User: An arginine on a loop of the target sits between the two halves of a nanobody's binding surface. The target is a DUF3489 domain-containing protein from an unclassified Nitrobacter. How does the nanobody meet it?

Target sequence: MVRASAEANKRANKQTKLLDLLRRPAGATIATLVEVSGWQQHSVRGFLAGVVRKRLGLELVSSLEADQRIYRIVAAKQA

Starting nanobody: QVQLVESGGGLVQSGDSLRLSCTASGRTDPIPLMGWYRQAPGKRRELVADIVLRGHANYADSVKGRFTISRDNTKDTVYLQMNSLKPEDTAVYYCNAFPQSPATDYWGKGTQVTVSS

In silico complex, binder last:
């Protein structure tokens, strides 16, 4: 019970950190997100699609810079 | 628990170089993300550079080509080589670390870098 709560907090903190990395102008590569979270690549990609884009509704873009795919969250415009 | 000790700040002239270092202690496992932020008077703290264990680095646009981040994983030490310094680089530089457990940011006390024209 306490262990399950600690694991949920750890995952939430990692998700918050990955969002912070993605919100910075420099953005992040998949490799960076994997290293920081300790998740497998498919779990990082699932987080981008399932949590960032779908659950949170954030606009996630990517661009090719110096032969690396850089992901960034762009600020959503207020309606 | 992580303690971060920075060194290498100082007063230099425009065009000079400085090398900052930061050593993390209080842990036995590697820290996946380490880096440097800076804050100038009246401005928000901004990322300068960070680097993961495998050596992939990320830089703010304002320092690309001038600054290089590197790390020595055997010592949990991160370095920032700052070349071609400009007065706009004047700030307090903070070491940052994000271990996986606990998954939270740790900050150094900061080291002043002042670049005169």
């Amino acid at each position: 019970m306490v262990r399950a709560s600690a694991e949920a907090n750890k995952r939430a903190n990692k998700q918050t950190k990955l969002l912070d990395l993605l919100r910075r102008p420099a953005g992040a590569t998949i490799a960076t997100l994997v290293e920081v979270s300790g998740w497998q690549q498919h779990s990082v990609r699932g987080f981008l699609a399932g949590v960032v884009r779908k659950r949170l509704g954030l606009e996630l873009v990517s661009s090719l810079e110096a032969d690396q795919r850089i992901y960034r969250i762009v600020a959503a415009k207020q309606a | 628990q992580v303690q971060l000790v920075e060194s290498g700040g100082g007063l230099v002239q425009s065009g000079d170089s400085l090398r900052l270092s930061c050593t993390a202690s209080g842990r036995t496992d590697p820290i996946p993300l380490m880096g440097w932020y800076r804050q100038a008077p009246g401005k928000r703290r901004e990322l300068v550079a960070d680097i993961v264990l495998r050596g992939h680095a990320n830089y703010a646009d304002s320092v690309k080509g001038r600054f290089t981040i590197s790390r020595d994983n055997t010592k949990d030490t991160v370095y920032l080589q700052m070349n071609s310094l400009k007065p706009e680089d004047t700030a307090v530089y903070y070491c940052n670390a994000f271990p996986q457990s606990p998954a939270t940011d740790y900050w150094g006390k900061g080291t002043q870098v002042t670049v005169s024209s």

Advisor: Every structure and binding outcome here comes from computation, with no experiment behind it. Numbering runs sequentially along each chain, without an antibody scheme.

That arginine, target R24, forms a salt bridge with binder D50 and a hydrogen bond with framework Y37. On the target's helices, CDR1's L33 rests against L21 and V36, CDR2's V52 against T32 and E35, and CDR3's F98 against K17 and V36. Binder R54 pairs with target E35, and binder D105 with target K17.

User: Could the first trial, V to T at position 52 with S to G at position 101, weaken the interaction?

Advisor: Yes, it likely weakens it. Binder V52 lies against target T32 and E35, while S101 only grazes K10. Threonine adds polarity and glycine adds flexibility, but the variant has no reliable placement on the target, so neither mutation can be singled out. The starting design remains the current lead.

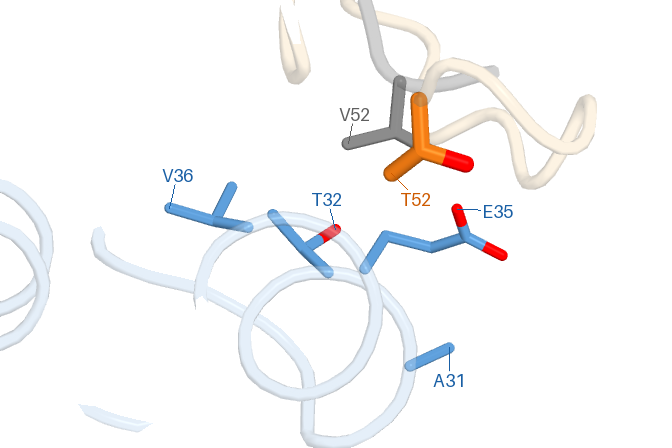
V to T at position 52 near target T32, E35 and V36, with the old side chain gray, the new one orange and target residues blue. Only one of the repeated predictions is pictured each time, with dashes for its possible hydrogen bonds; only those that persist from model to model count as bonds in the text.

User: Up, down or flat: binding after S to D at position 101 and A to G at position 103?

Advisor: About flat, by prediction. Binder D101 gains a salt bridge to target K10. Position 103 loses its backbone hydrogen bond to N13 and its packing against K14. Gain and loss may cancel, and neither mutation is kept.

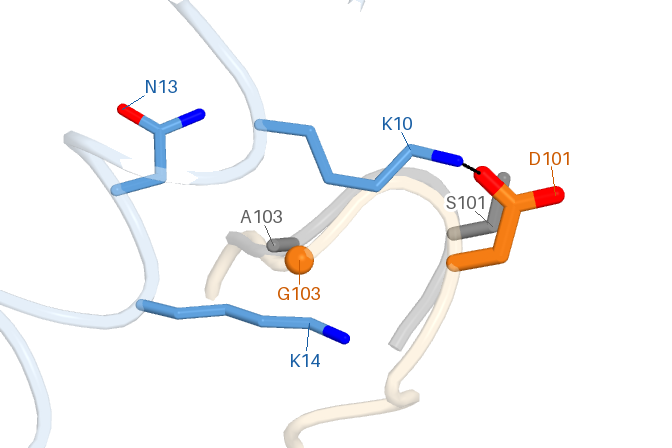
S to D at position 101 and A to G at position 103, with target K10, N13 and K14.

User: With Y to L at position 59 and F to S at position 98, does the binder become less sticky?

Advisor: Yes, far less sticky in the prediction. Binder Y59 only brushes target A26, whereas F98 covers K17 and V36. Losing that ring is the likelier cause, though the mutations come together and no dependable complex emerges.

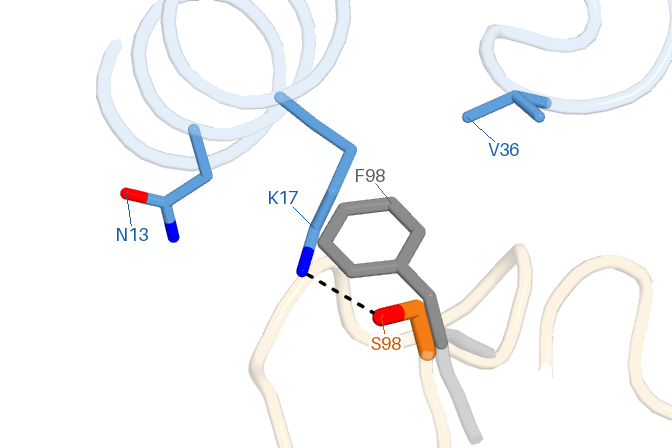
F to S at position 98, with target N13, K17 and V36.

User: Is N to L at position 58, with P to D at position 102, likely to make the binder stickier?

Advisor: Yes, likely much stickier. Binder N58 only skims target R24, A26 and G27, while leucine settles against A26, a good match for a nonpolar side chain. Position 102 goes from no stable contact to grazing N13. Binder K64 gains a salt bridge to target E65, and the S101 backbone bonds to K10, though Q100 loses its bond to the E35 backbone. The credit belongs to the pair, and this becomes the current lead.

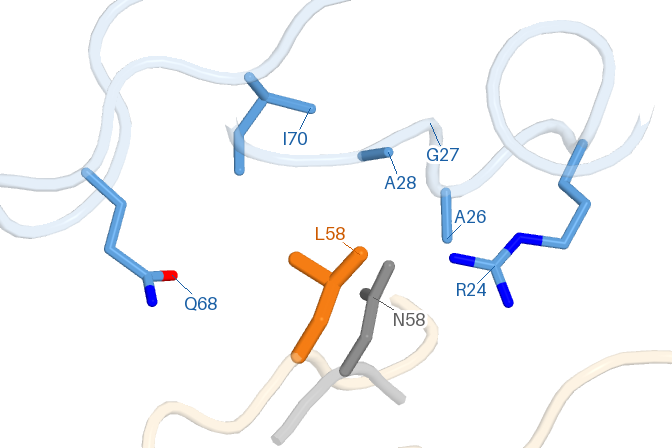
N to L at position 58, with target R24, A26, G27 and I70.

User: What happens to binding with L to R at position 58?

Advisor: It likely goes down. Arginine keeps the contact with target A26, reaches L21, and hydrogen bonds to the backbones of L21 and G27. However, it brings positive charge close to target R24, and the bridge from binder K64 to E65 disappears. Repulsion plausibly outweighs the new bonds, so leucine stays.

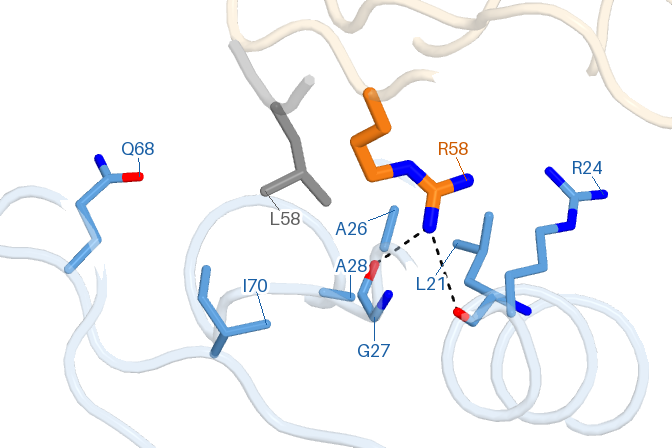
L to R at position 58, with target L21, R24, A26 and G27.

User: Does R to D at position 54 leave affinity intact?

Advisor: No, predicted affinity drops. In the current lead, binder R54 lies against target E35. Aspartate replaces that contact with a nearby like charge, which probably costs more than the hydrogen bonds regained by binder Q100 and A103 can repay.

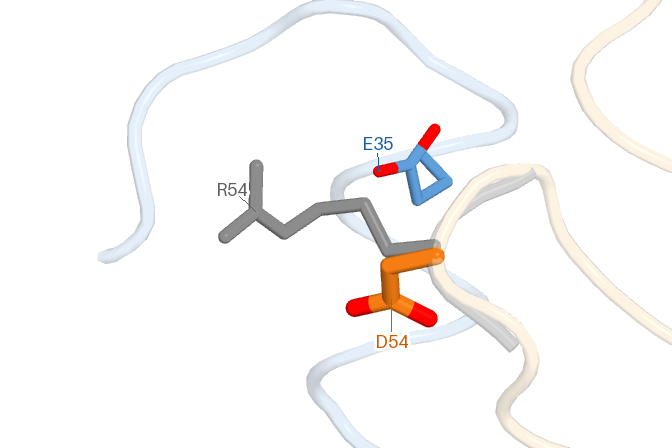
R to D at position 54, with target E35.

User: Could D to N at position 105 weaken the interaction?

Advisor: Yes, it likely weakens it greatly. Binder D105 both touches target K17 and forms a salt bridge with it. Asparagine is similar in size but neutral, and holds no lasting contact. Binder F98 also slips off K17, and a new bond from the P99 backbone to that lysine does not compensate. The charge appears to be what matters.

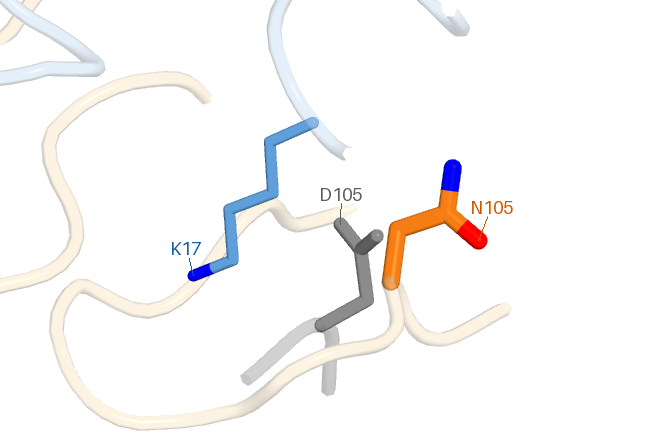
D to N at position 105, with target K17.

User: Up, down or flat after F to N at position 98?

Advisor: Sharply down, by prediction. The binder's ring covers target V36 and K17, whose long carbon chain offers nonpolar surface. The small, polar asparagine hardly reaches K17. Binder A103 and D105 lose packing too, suggesting that F98 helps seat the rest of CDR3.

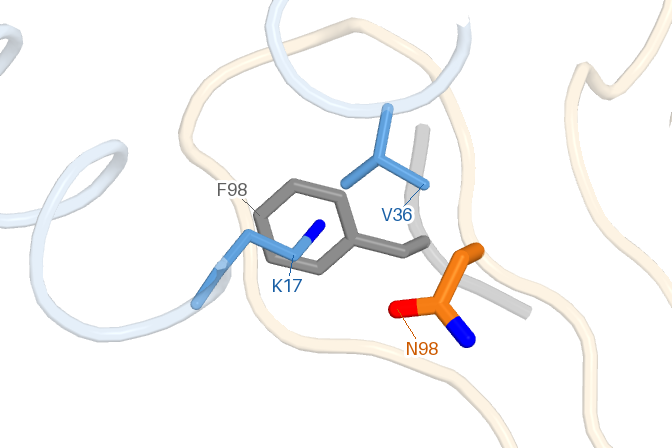
F to N at position 98, with target K17 and V36.

User: With A to T at position 57, does the binder become less sticky?

Advisor: No, it is predicted to become stickier. Both residues make the same hydrogen bond from the binder backbone to target Q68, so the contacts do not explain the gain. Threonine favors extended backbones and might steady this stretch of CDR2. It joins L58 and D102 in the current lead.

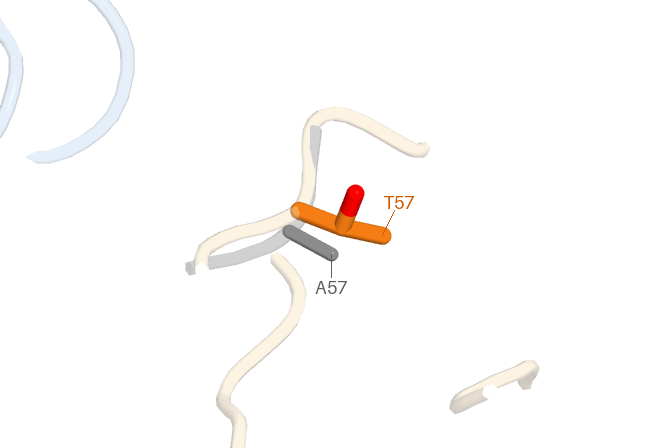
A to T at position 57, with no target residue close enough to draw.

User: Is L to I at position 58, with D to G at position 105, likely to make it stickier?

Advisor: No, likely far less sticky. In the current lead, binder L58 touches target A26 and I70, and D105 pairs with K17. The variant finds no trustworthy binding position. Given the result with N105, losing the charge could be enough, so isoleucine cannot be judged separately.

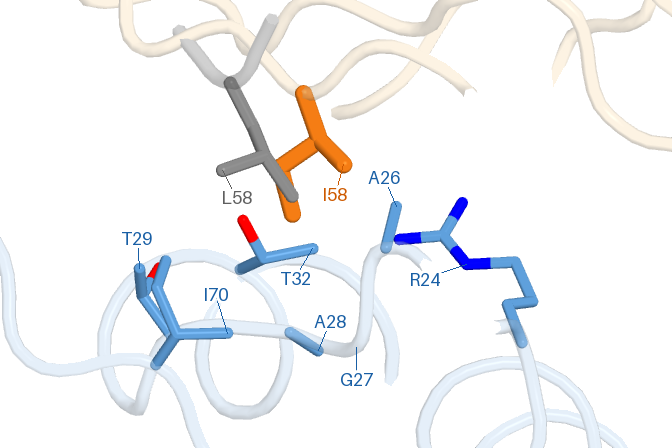
L to I at position 58, with target R24, A26 and I70.

User: What happens to binding with V to N at position 52?

Advisor: It likely goes down. Binder V52 fits against target T32 and E35. Asparagine hydrogen bonds to both but packs only against E35, and binder H56 loses contact with A31. A polar group must shed water to make such bonds, so nonpolar packing may be the better bargain here.

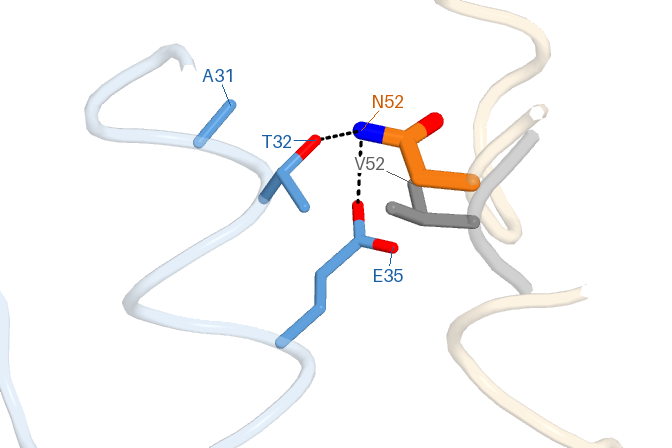
V to N at position 52, with target A31, T32 and E35.

User: Does S to H at position 101, with D to T at position 105, leave affinity intact?

Advisor: No, predicted affinity falls. Binder position 101 merely trades a faint contact with target K10 for one with K17. T105 loses both the packing and the salt bridge with K17, and binder F98 leaves V36. This fits a need for negative charge at 105, though histidine's share is unknown.

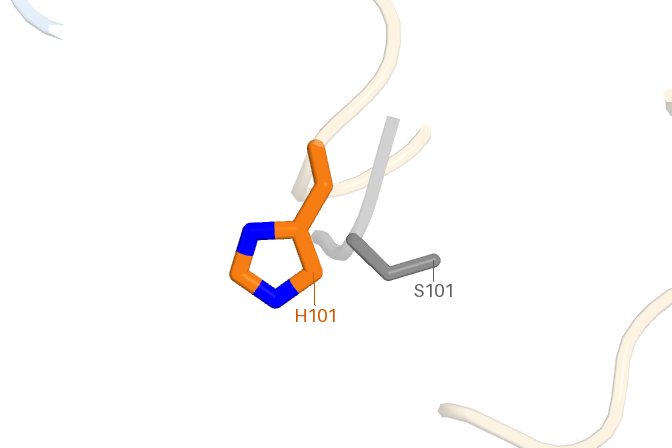
S to H at position 101, with no target residue close enough to draw.

User: Could L to F at position 33 weaken the interaction?

Advisor: Unlikely; it should stay similar. The binder's new ring keeps leucine's contacts with target L21 and V36 and adds K17 and T32. Binder N96 also bonds to K17, and the backbones of L53 and R54 to E35. The patch seems to have room for either hydrophobic residue, but the extra contacts bring no clear gain, and L33 stays.

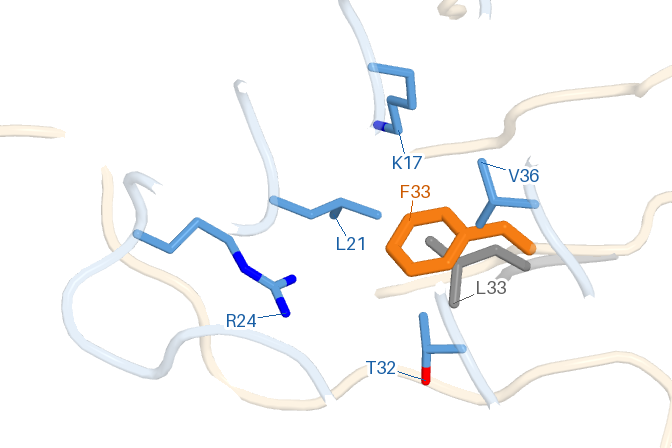
L to F at position 33, with target K17, L21, T32 and V36.

User: Up, down or flat after L to F at position 53 and L to V at position 58?

Advisor: Far down, in the prediction. Binder position 53 goes from grazing target E35 to bonding with it through the backbone. The shorter V58 keeps A26 and touches R24 but no longer reaches I70. That lost reach may be responsible, though the phenylalanine could contribute.

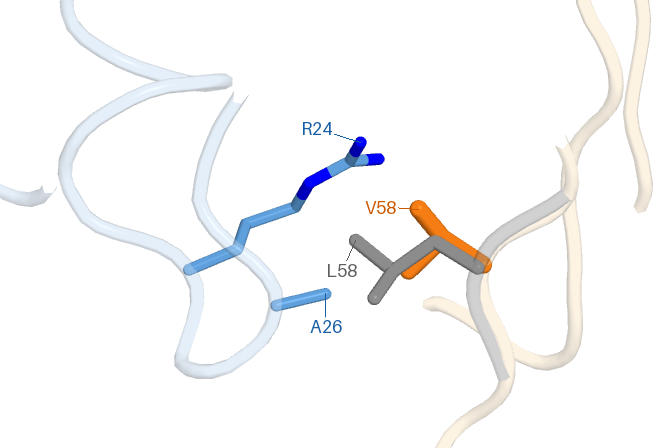
L to V at position 58, with the old binder laid onto the new pose beside target R24 and A26.

User: With L to S at position 53, does the binder become less sticky?

Advisor: No, it is predicted to be about equally sticky. Binder L53 hardly meets target E35, while serine hydrogen bonds to it. Water probably competes for that bond, leaving little net benefit. The current lead is unchanged.

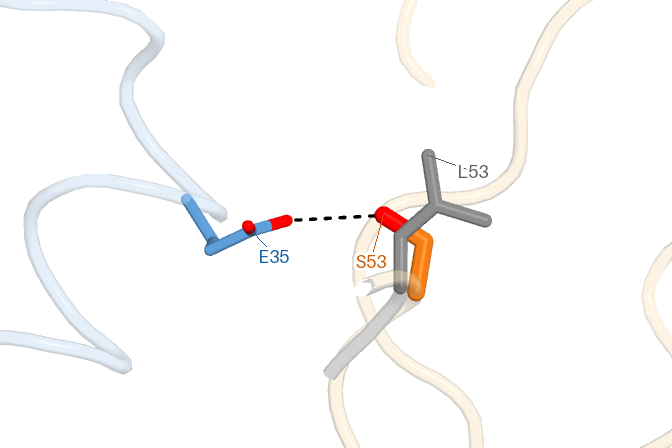
L to S at position 53, with target E35.

User: Is L to F at position 58, with S to F at position 101, likely to make it stickier?

Advisor: No, likely much less sticky. Binder F58 keeps target A26 and I70 and adds A28, while F101 makes a backbone bond to K10 where serine only grazed it. But binder T57 loses its bond to Q68, and H56 leaves A31. The ring at 58 may push its CDR2 neighbors aside, although F101 is not ruled out.

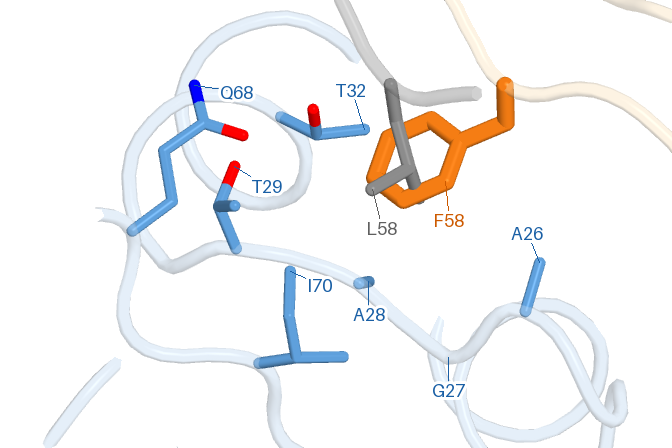
L to F at position 58, with target A26, A28, Q68 and I70.

User: What happens to binding with F to W at position 98 and S to M at position 101?

Advisor: It likely goes down. Binder W98 keeps target K17 but exchanges V36 for D20 and L21, and the salt bridge from binder D105 to K17 breaks. M101, like serine, makes only glancing contact. The larger ring may disturb the arrangement around K17, but the two mutations are not separated.

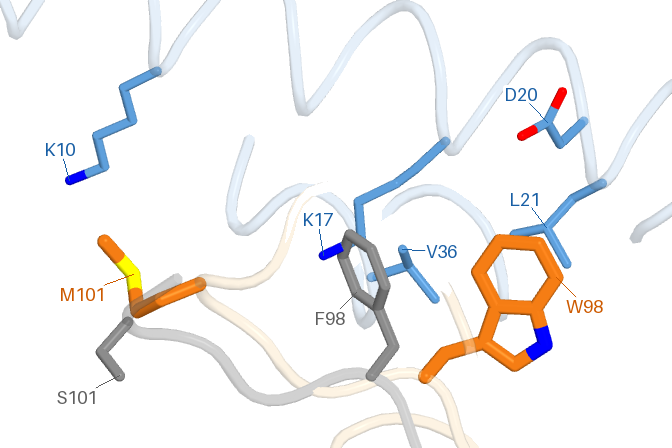
F to W at position 98 and S to M at position 101, with target K10, K17, D20, L21 and V36.

User: Which design comes out best, and what does this target want?

Advisor: The best carries A to T at position 57, N to L at position 58 and P to D at position 102. It is predicted to bind far better than the start, with moderate confidence in the modelled interface.

Final nanobody: QVQLVESGGGLVQSGDSLRLSCTASGRTDPIPLMGWYRQAPGKRRELVADIVLRGHTLYADSVKGRFTISRDNTKDTVYLQMNSLKPEDTAVYYCNAFPQSDATDYWGKGTQVTVSS

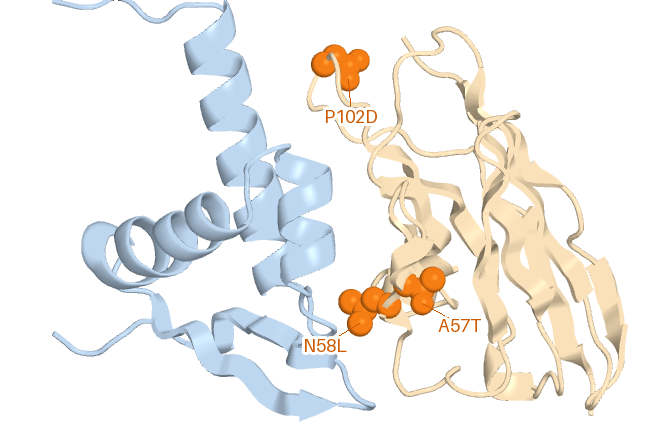
The whole final complex, with the target pale blue, the binder pale orange and the changed side chains as orange spheres.

The predictions favor complementary charges: binder D105 against target K17, and R54 against E35. Binder D50, Y37 and L47 surround target R24, and H56 bonds to T29, though no trial mutates these positions.

They also favor well-fitted nonpolar side chains: F98 over target K17 and V36, V52 against T32 and E35, L58 against A26 and I70, and leucine or phenylalanine at 33 against L21 and V36. Threonine is preferred to alanine at 57 for unclear reasons, while 53 tolerates serine.

They argue against neutralizing 105, putting an acid at 54 or arginine at 58, and making 52 or 98 polar. Other hydrophobic residues at 58 and 98 also fare poorly, though only in paired mutations. On this target, added hydrogen bonds or bulk do not appear to make up for lost charge pairing or packing.